Engineer: The target is a DUF1643 domain-containing protein from Rhizobiaceae.

Target sequence: MTGLQPEACASNAVVSPCGRYRYALGRRWSETGGIVVWIMLNPSQADASSNDPTVRRCISFSRQWGYGAMIAVNLYGLRATNPDELYCEVHPIGPENDTYLAMACREAGSDAGGRGAVVAAWGAHPLARARAGEALRLTGSHMHCLGTTANGCPRHPLYVPSAQPLVSYRQAADA

Starting minibinder: SDEALYAAAERFIERKIREFEARGFRVEKRVVRRRGEVTFTLTLARRDDDDDDDDGEPVPVQIFHFRRRRQ

Backbone model:
Amino acid sequence: MTGLQPEACASNAVVSPCGRYRYALGRRWSETGGIVVWIMLNPSQADASSNDPTVRRCISFSRQWGYGAMIAVNLYGLRATNPDELYCEVHPIGPENDTYLAMACREAGSDAGGRGAVVAAWGAHPLARARAGEALRLTGSHMHCLGTTANGCPRHPLYVPSAQPLVSYRQAADA
Amino acid sequence: SDEALYAAAERFIERKIREFEARGFRVEKRVVRRRGEVTFTLTLARRDDDDDDDDGEPVPVQIFHFRRRRQ
Repeated sequence: MTGLQPEACASNAVVSPCGRYRYALGRRWSETGGIVVWIMLNPSQADASSNDPTVRRCISFSRQWGYGAMIAVNLYGLRATNPDELYCEVHPIGPENDTYLAMACREAGSDAGGRGAVVAAWGAHPLARARAGEALRLTGSHMHCLGTTANGCPRHPLYVPSAQPLVSYRQAADA
Repeated sequence: SDEALYAAAERFIERKIREFEARGFRVEKRVVRRRGEVTFTLTLARRDDDDDDDDGEPVPVQIFHFRRRRQ
């Protein structure tokens, strides 16, 4: 997505050959500015050419904060509108999911002199807890969030006001 | 213009293909052009013995979409 003329918007998606997993979704609206990586629970229906409400919120926050691009990655690679469907799948993570999660975080840390950010935004779904530790290990950088729930879970972008500030994400073990 | 968009997108995709080839992939490209936008689908296969029907590791499809910014 980097390197396009300022008047062009670039989008991408990385999907499994069977179509059941989406490992990464990218949007770029500026040739300048860093990349915001959003780590959510699992992918929505959005693809390379379309956005759903969650992706639109991520873009809105990222633009508001002065960034030029976003990448959505997930704790689980399985495409599902209802996250409870993750319980029904034998392999909900997907074989390439952790690779793309780690690559996105490295790209945010190296892009535009390290001006990117990594945002934990996976919410409070019980399956998020099973993966949160691995996501922290894979990021290799300090994480941010849109605030936390009472139990310390990083809030999802659809459930916070549009003026919600980006803050440091602190693990419970850091308390 | 559409031609400027397509040319910029093609240069971007050529760079991406070279990056994948340097990592040991053979890349098959599919292009769909429409007014004001273009989509590339890159299918990756291992360079040494690329049998996509084999039981090798699954390789994710890379889909890139380019559109002129209205703002």

Analyst: All structures and binding changes here are computed, and none is confirmed by measurement.

Engineer: The starting binder has no reliable placement, so its Q62, on strand 3, has no known partner. Would Q62K be a predicted gain or loss for binding?

Analyst: A loss. The variant also lacks a reliable placement, so contacts cannot explain it. We keep the starting design.

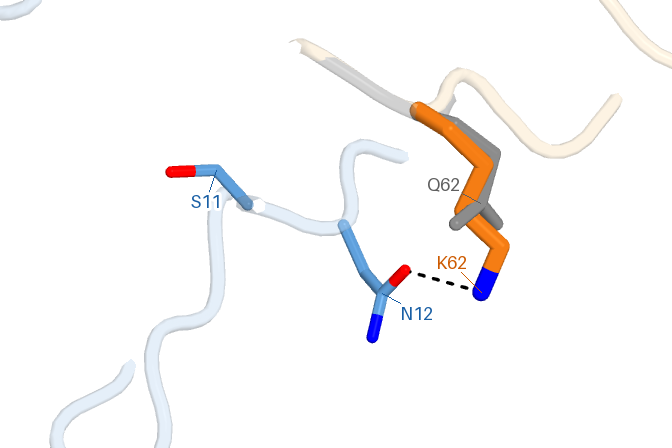
Q62K near target S11 and N12, with the old binder overlaid on the new pose, the old side chain gray, the new one orange and target residues blue. These views use one predicted model apiece and draw its polar contacts as dashes; the text follows the consensus of the predictions, so the two can differ.

Engineer: F12W+K16L+F64Y changes two positions on helix 1 and one on strand 3, none with established contacts. Does this variant show enhanced predicted affinity?

Analyst: Yes, enhanced, and it docks convincingly. Binder W12 rests on target P6, L16 on T2, and Y64 on P6, C9 and N12. Together they may give the target's N-terminal stretch a largely nonpolar surface to lie against, though none can take individual credit. This becomes the working design.

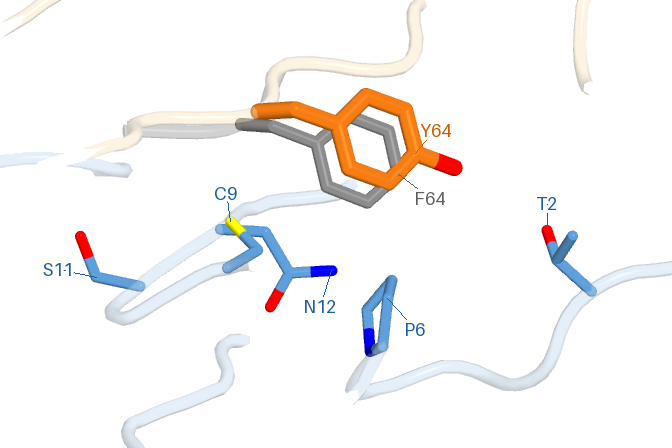
F64Y with target T2, P6, C9, S11 and N12.

Engineer: Binder F20, on helix 1, touches target M1. Does F20A weaken or strengthen modelled binding?

Analyst: It weakens it, and the placement becomes uncertain. Removing the ring may cost contact with M1 or loosen the binder's own core. F20 stays.

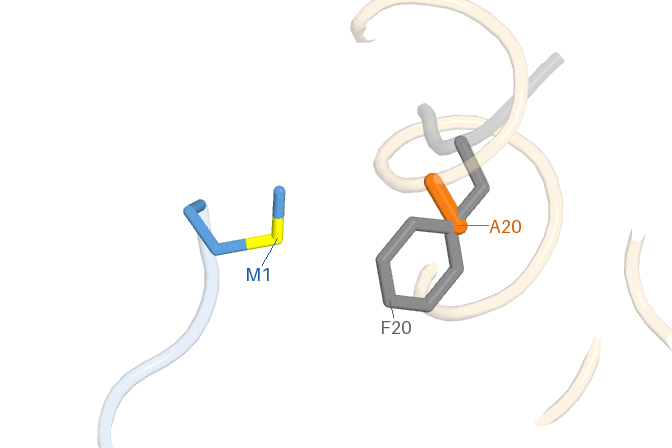
F20A beside target M1, with the variant overlaid on the earlier pose.

Engineer: Binder V61, on strand 3, pairs its backbone with target V15 and leans against it. In what direction, if any, would V61M move predicted binding?

Analyst: Sharply downward, with no dependable docking. Valine branches at its beta carbon, which favors a strand, and flexible methionine may support the pairing less well. We keep valine.

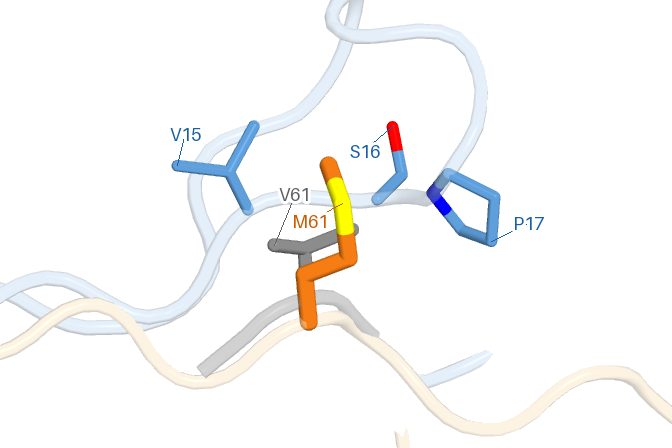
V61M with target V15, S16 and P17.

Engineer: Binder Q62 now touches target V14 and hydrogen-bonds to Y100. Might the Q62N variant be expected to bind more poorly?

Analyst: Yes, much poorer binding is expected, and the model cannot place it. Asparagine keeps the amide but is a carbon shorter, probably too short to cover V14 or reach Y100. Glutamine stays.

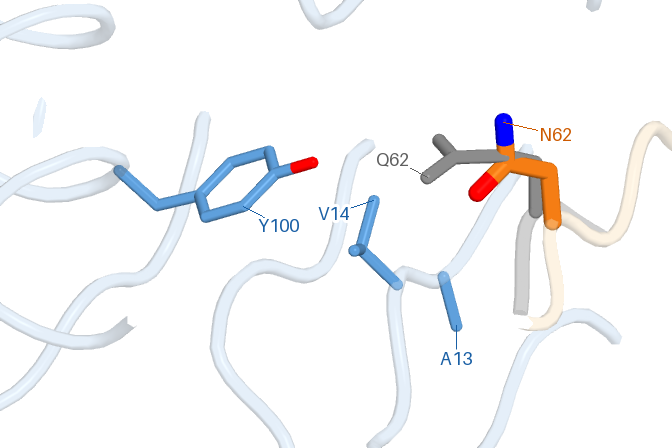
Q62N with target A13, V14 and Y100, the variant overlaid on the earlier pose.

Engineer: On strand 3, binder H65 makes backbone hydrogen bonds with target A10 and S11 and touches S49. Would H65F be a computed gain or loss?

Analyst: A loss, leaving the pose in doubt. Phenylalanine offers a ring without histidine's polar nitrogens, which may suit the surroundings of S49 less well. We keep histidine.

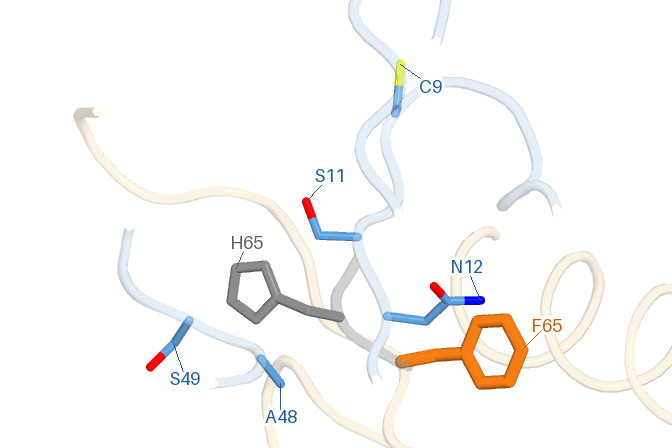
H65F with target C9, S11, N12, A48 and S49.

Engineer: Back to binder Q62, against target V14 and Y100. Does Q62V show enhanced predicted affinity over the working design?

Analyst: No, diminished, with no settled placement. Valine suits strands but is short, like asparagine, which suggests that reach matters here. Q62 remains.

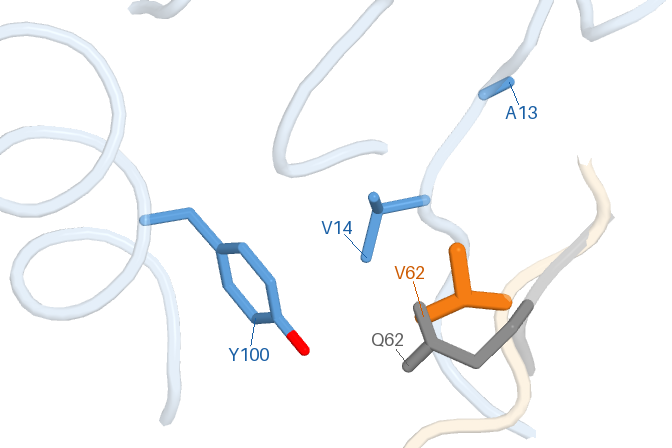
Q62V with target A13, V14 and Y100.

Engineer: Binder I63 pairs its backbone with target A13 and rests on A48. Does I63T weaken or strengthen predicted binding?

Analyst: It weakens it greatly, and the docking becomes unreliable. Threonine keeps the branching but is smaller and more polar, probably a poor cover for the methyl group of A48. Isoleucine stays.

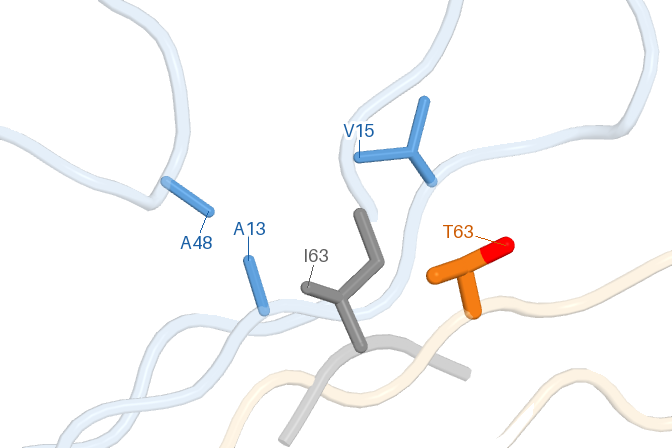
I63T with target A13, V15 and A48.

Engineer: Binder Y64 lies against target P6, C9 and N12. Which way, if any, would Y64N move modelled binding?

Analyst: Steeply downward, with no trustworthy pose. A small amide likely cannot replace the broad ring that spans those residues. We keep tyrosine.

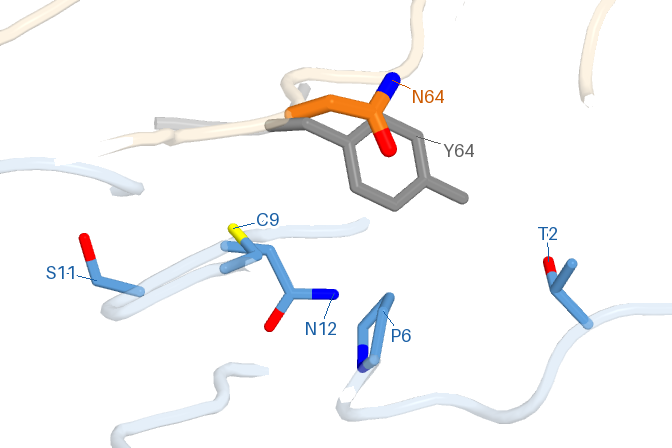
Y64N with target T2, P6, C9, S11 and N12, the variant overlaid on the earlier pose.

Engineer: Binder P60, on strand 3, sits among target V14, Y23, E96 and Y100. Might P60I be expected to bind more poorly?

Analyst: No, it should bind far better. I60 meets the same residues, while binder V61 gains contact with target P17 and F20 loses M1. Isoleucine may fill this largely nonpolar pocket more snugly, and it favors the extended backbone that proline tends to disrupt. This is the new working design.

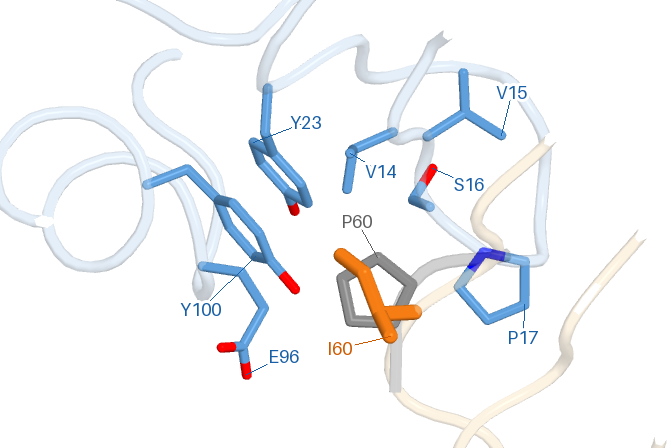
P60I with target V14, V15, S16, P17, Y23, E96 and Y100.

Engineer: Binder V61 pairs with target V15 and now touches both V15 and P17. Would V61I be a predicted gain or loss?

Analyst: Neither one. I61 keeps those contacts, probably because it shares valine's branching. Elsewhere, binder Y64 gains a hydrogen bond to the backbone of target G3, and binder R69 a salt bridge with target E31, without evident benefit. Valine stays.

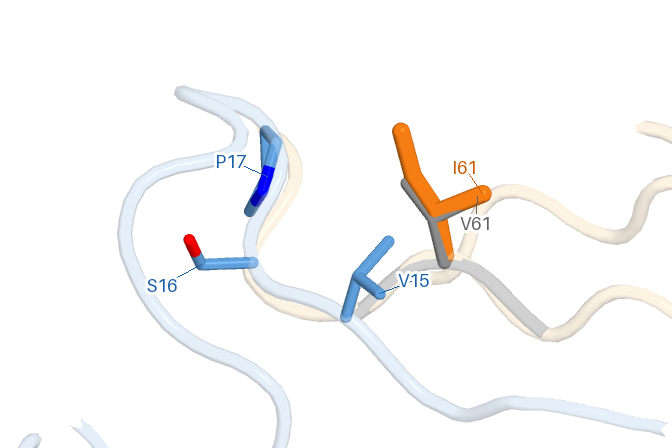
V61I with target V15, S16 and P17.

Engineer: In the binder, V61 lies on target V15 and P17, F66 grazes C9, and loop residue R68 has no lasting partner. Does V61Y+F66A+R68M show enhanced computed affinity?

Analyst: No, greatly diminished, with no credible placement. Tyrosine lacks beta branching and may crowd V15, but the other substitutions could also be responsible. None is carried forward.

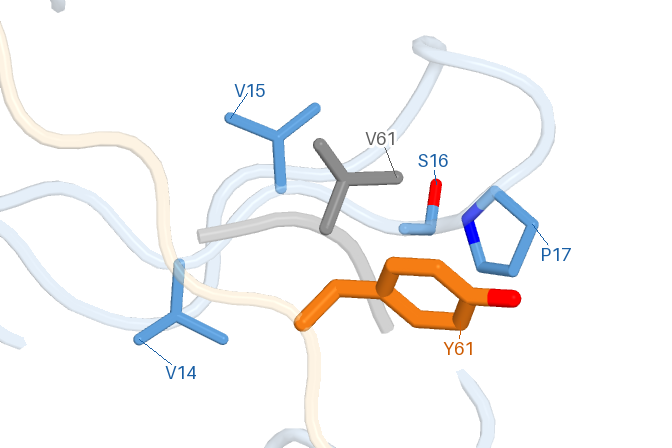
V61Y with target V14, V15, S16 and P17.

Engineer: Binder I60 occupies the pocket formed by target V14, Y23, E96 and Y100. Does I60Y weaken or strengthen predicted binding?

Analyst: It weakens it severely, and the pose is no longer dependable. A pocket that accepts proline and isoleucine is probably too tight for tyrosine. I60 stays.

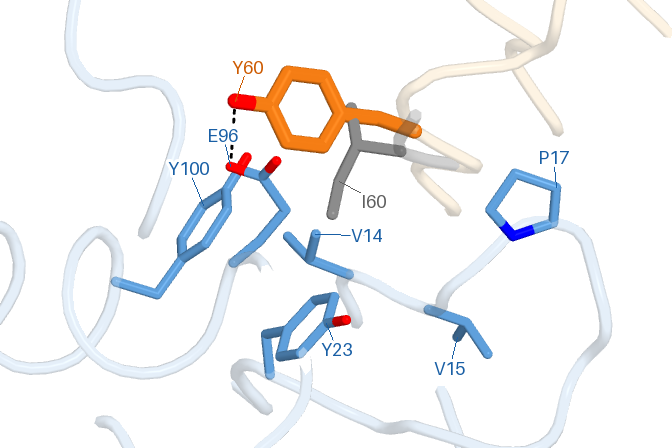
I60Y with target V14, V15, P17, Y23, E96 and Y100.

Engineer: Binder W12 currently touches target L4, I60 fills that pocket, and V61 meets V15 and P17. In what direction would W12F+I60A+V61T move predicted binding?

Analyst: Downward, though it still docks. Binder F12 touches target M1 and E7, A60 retains only Y100, and T61 stays paired with V15 but loses P17. New contacts from binder V59, F66 and R69 to target E96, A10 and C9, respectively, do not compensate. An underfilled pocket is a plausible cause, though the substitutions cannot be separated. The working design is unchanged.

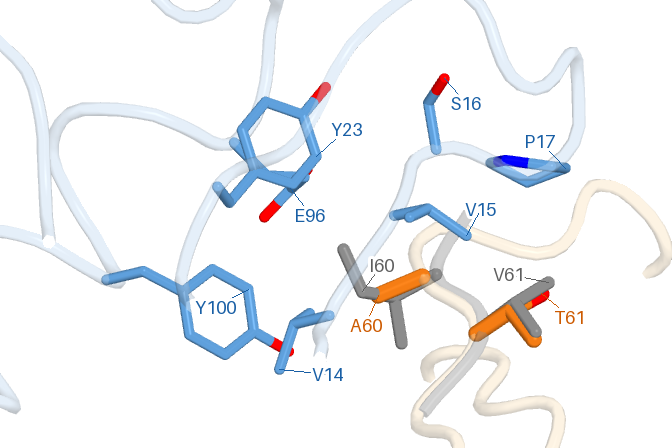
I60A and V61T with target V14, V15, S16, P17, Y23, E96 and Y100.

Engineer: Binder Q62 still touches target V14 and hydrogen-bonds to Y100. Might Q62M be expected to bind more poorly?

Analyst: No, it should bind better. M62 keeps V14 but gives up the hydrogen bond. Binder L16 and Y64 now touch target G3, with Y64 also hydrogen-bonding to its backbone. Length without polarity seems to suit V14: methionine has the reach that asparagine and valine lack, without lysine's charge. We carry it forward.

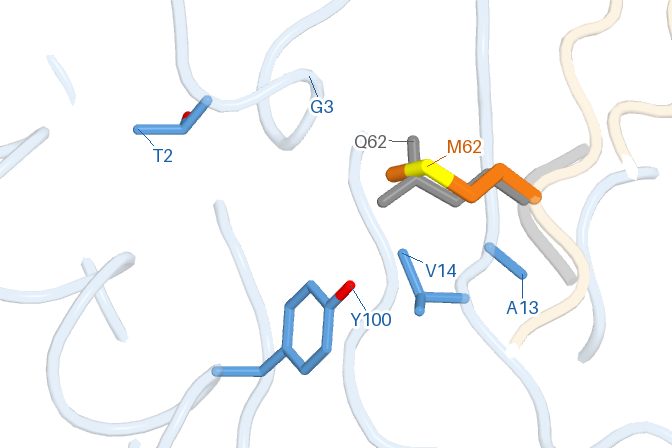
Q62M with target T2, G3, A13, V14 and Y100.

Engineer: Binder L16 touches target M1 and G3, I63 pairs with A13 and touches A48, and H65 pairs with S11 and touches S49. Would L16V+I63W+H65N be a predicted gain or loss?

Analyst: A large loss. Binder V16 has no steady partner. W63 stays paired with target A13 but lies on S11, N12 and A13 instead of A48, while N65 pairs with A10 and S11 and loses S49. Binder F66 shifts from target A10 to A8 and C9, and the hydrogen bonds from binder E19 and R67 to the backbones of M1 and C9 disappear. The interface may be distorted at both helix and strand, but no single substitution can be blamed. We keep the working design.

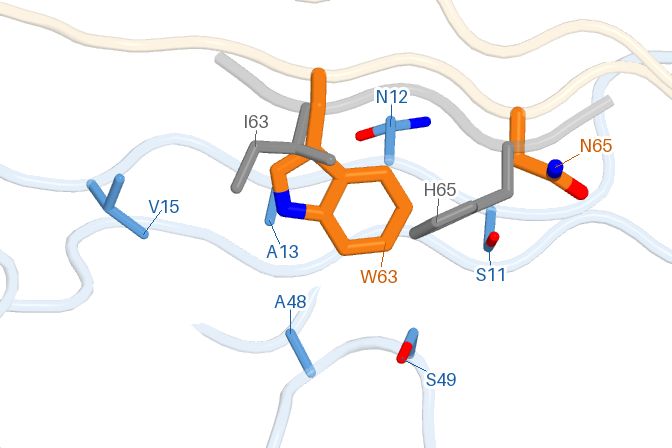
I63W and H65N with target S11, N12, A13, V15, A48 and S49.

Engineer: Which design is best overall?

Analyst: The one carrying F12W+K16L+P60I+Q62M+F64Y. It is predicted to bind far better than the start, with a confidently modelled interface.

Final sequence: SDEALYAAAERWIERLIREFEARGFRVEKRVVRRRGEVTFTLTLARRDDDDDDDDGEPVIVMIYHFRRRRQ

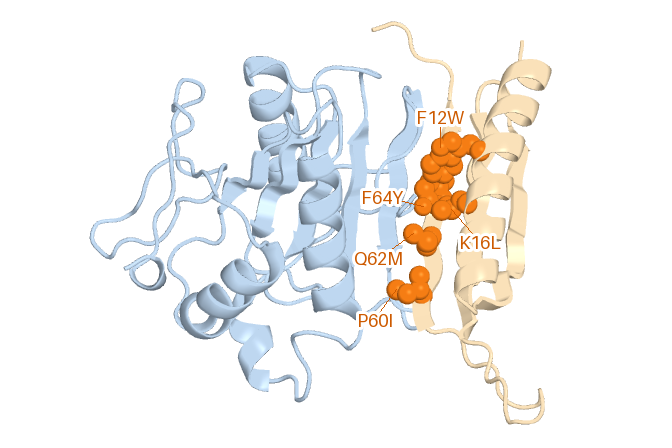
The final complex, with the target pale blue, the binder pale orange and side chains that differ from the start as orange spheres.

Engineer: What does this target want from a binder?

Analyst: The predictions favor a strand that pairs along the target's own, with binder V61, I63, H65 and R67 hydrogen-bonding backbone to backbone with target V15, A13, S11 and C9. Alongside it, binder helix 1 holds the target's N-terminus: W12 and L16 supply nonpolar surface, while E19 and R23 hydrogen-bond to the backbone of target M1.

On the binder's strand, they favor a medium-sized aliphatic residue, isoleucine, at 60 for the pocket by target V14, Y23 and Y100, and valine or isoleucine at 61. Position 62 prefers a long nonpolar side chain over target V14, and 63 prefers isoleucine against A48. Tyrosine suits 64, near target G3 and N12, and histidine suits 65, beside S49.

They disfavor tyrosine at 60, methionine at 61, short side chains or lysine at 62, small polar residues at 63 and 64, phenylalanine at 65, and trimming F20 to alanine.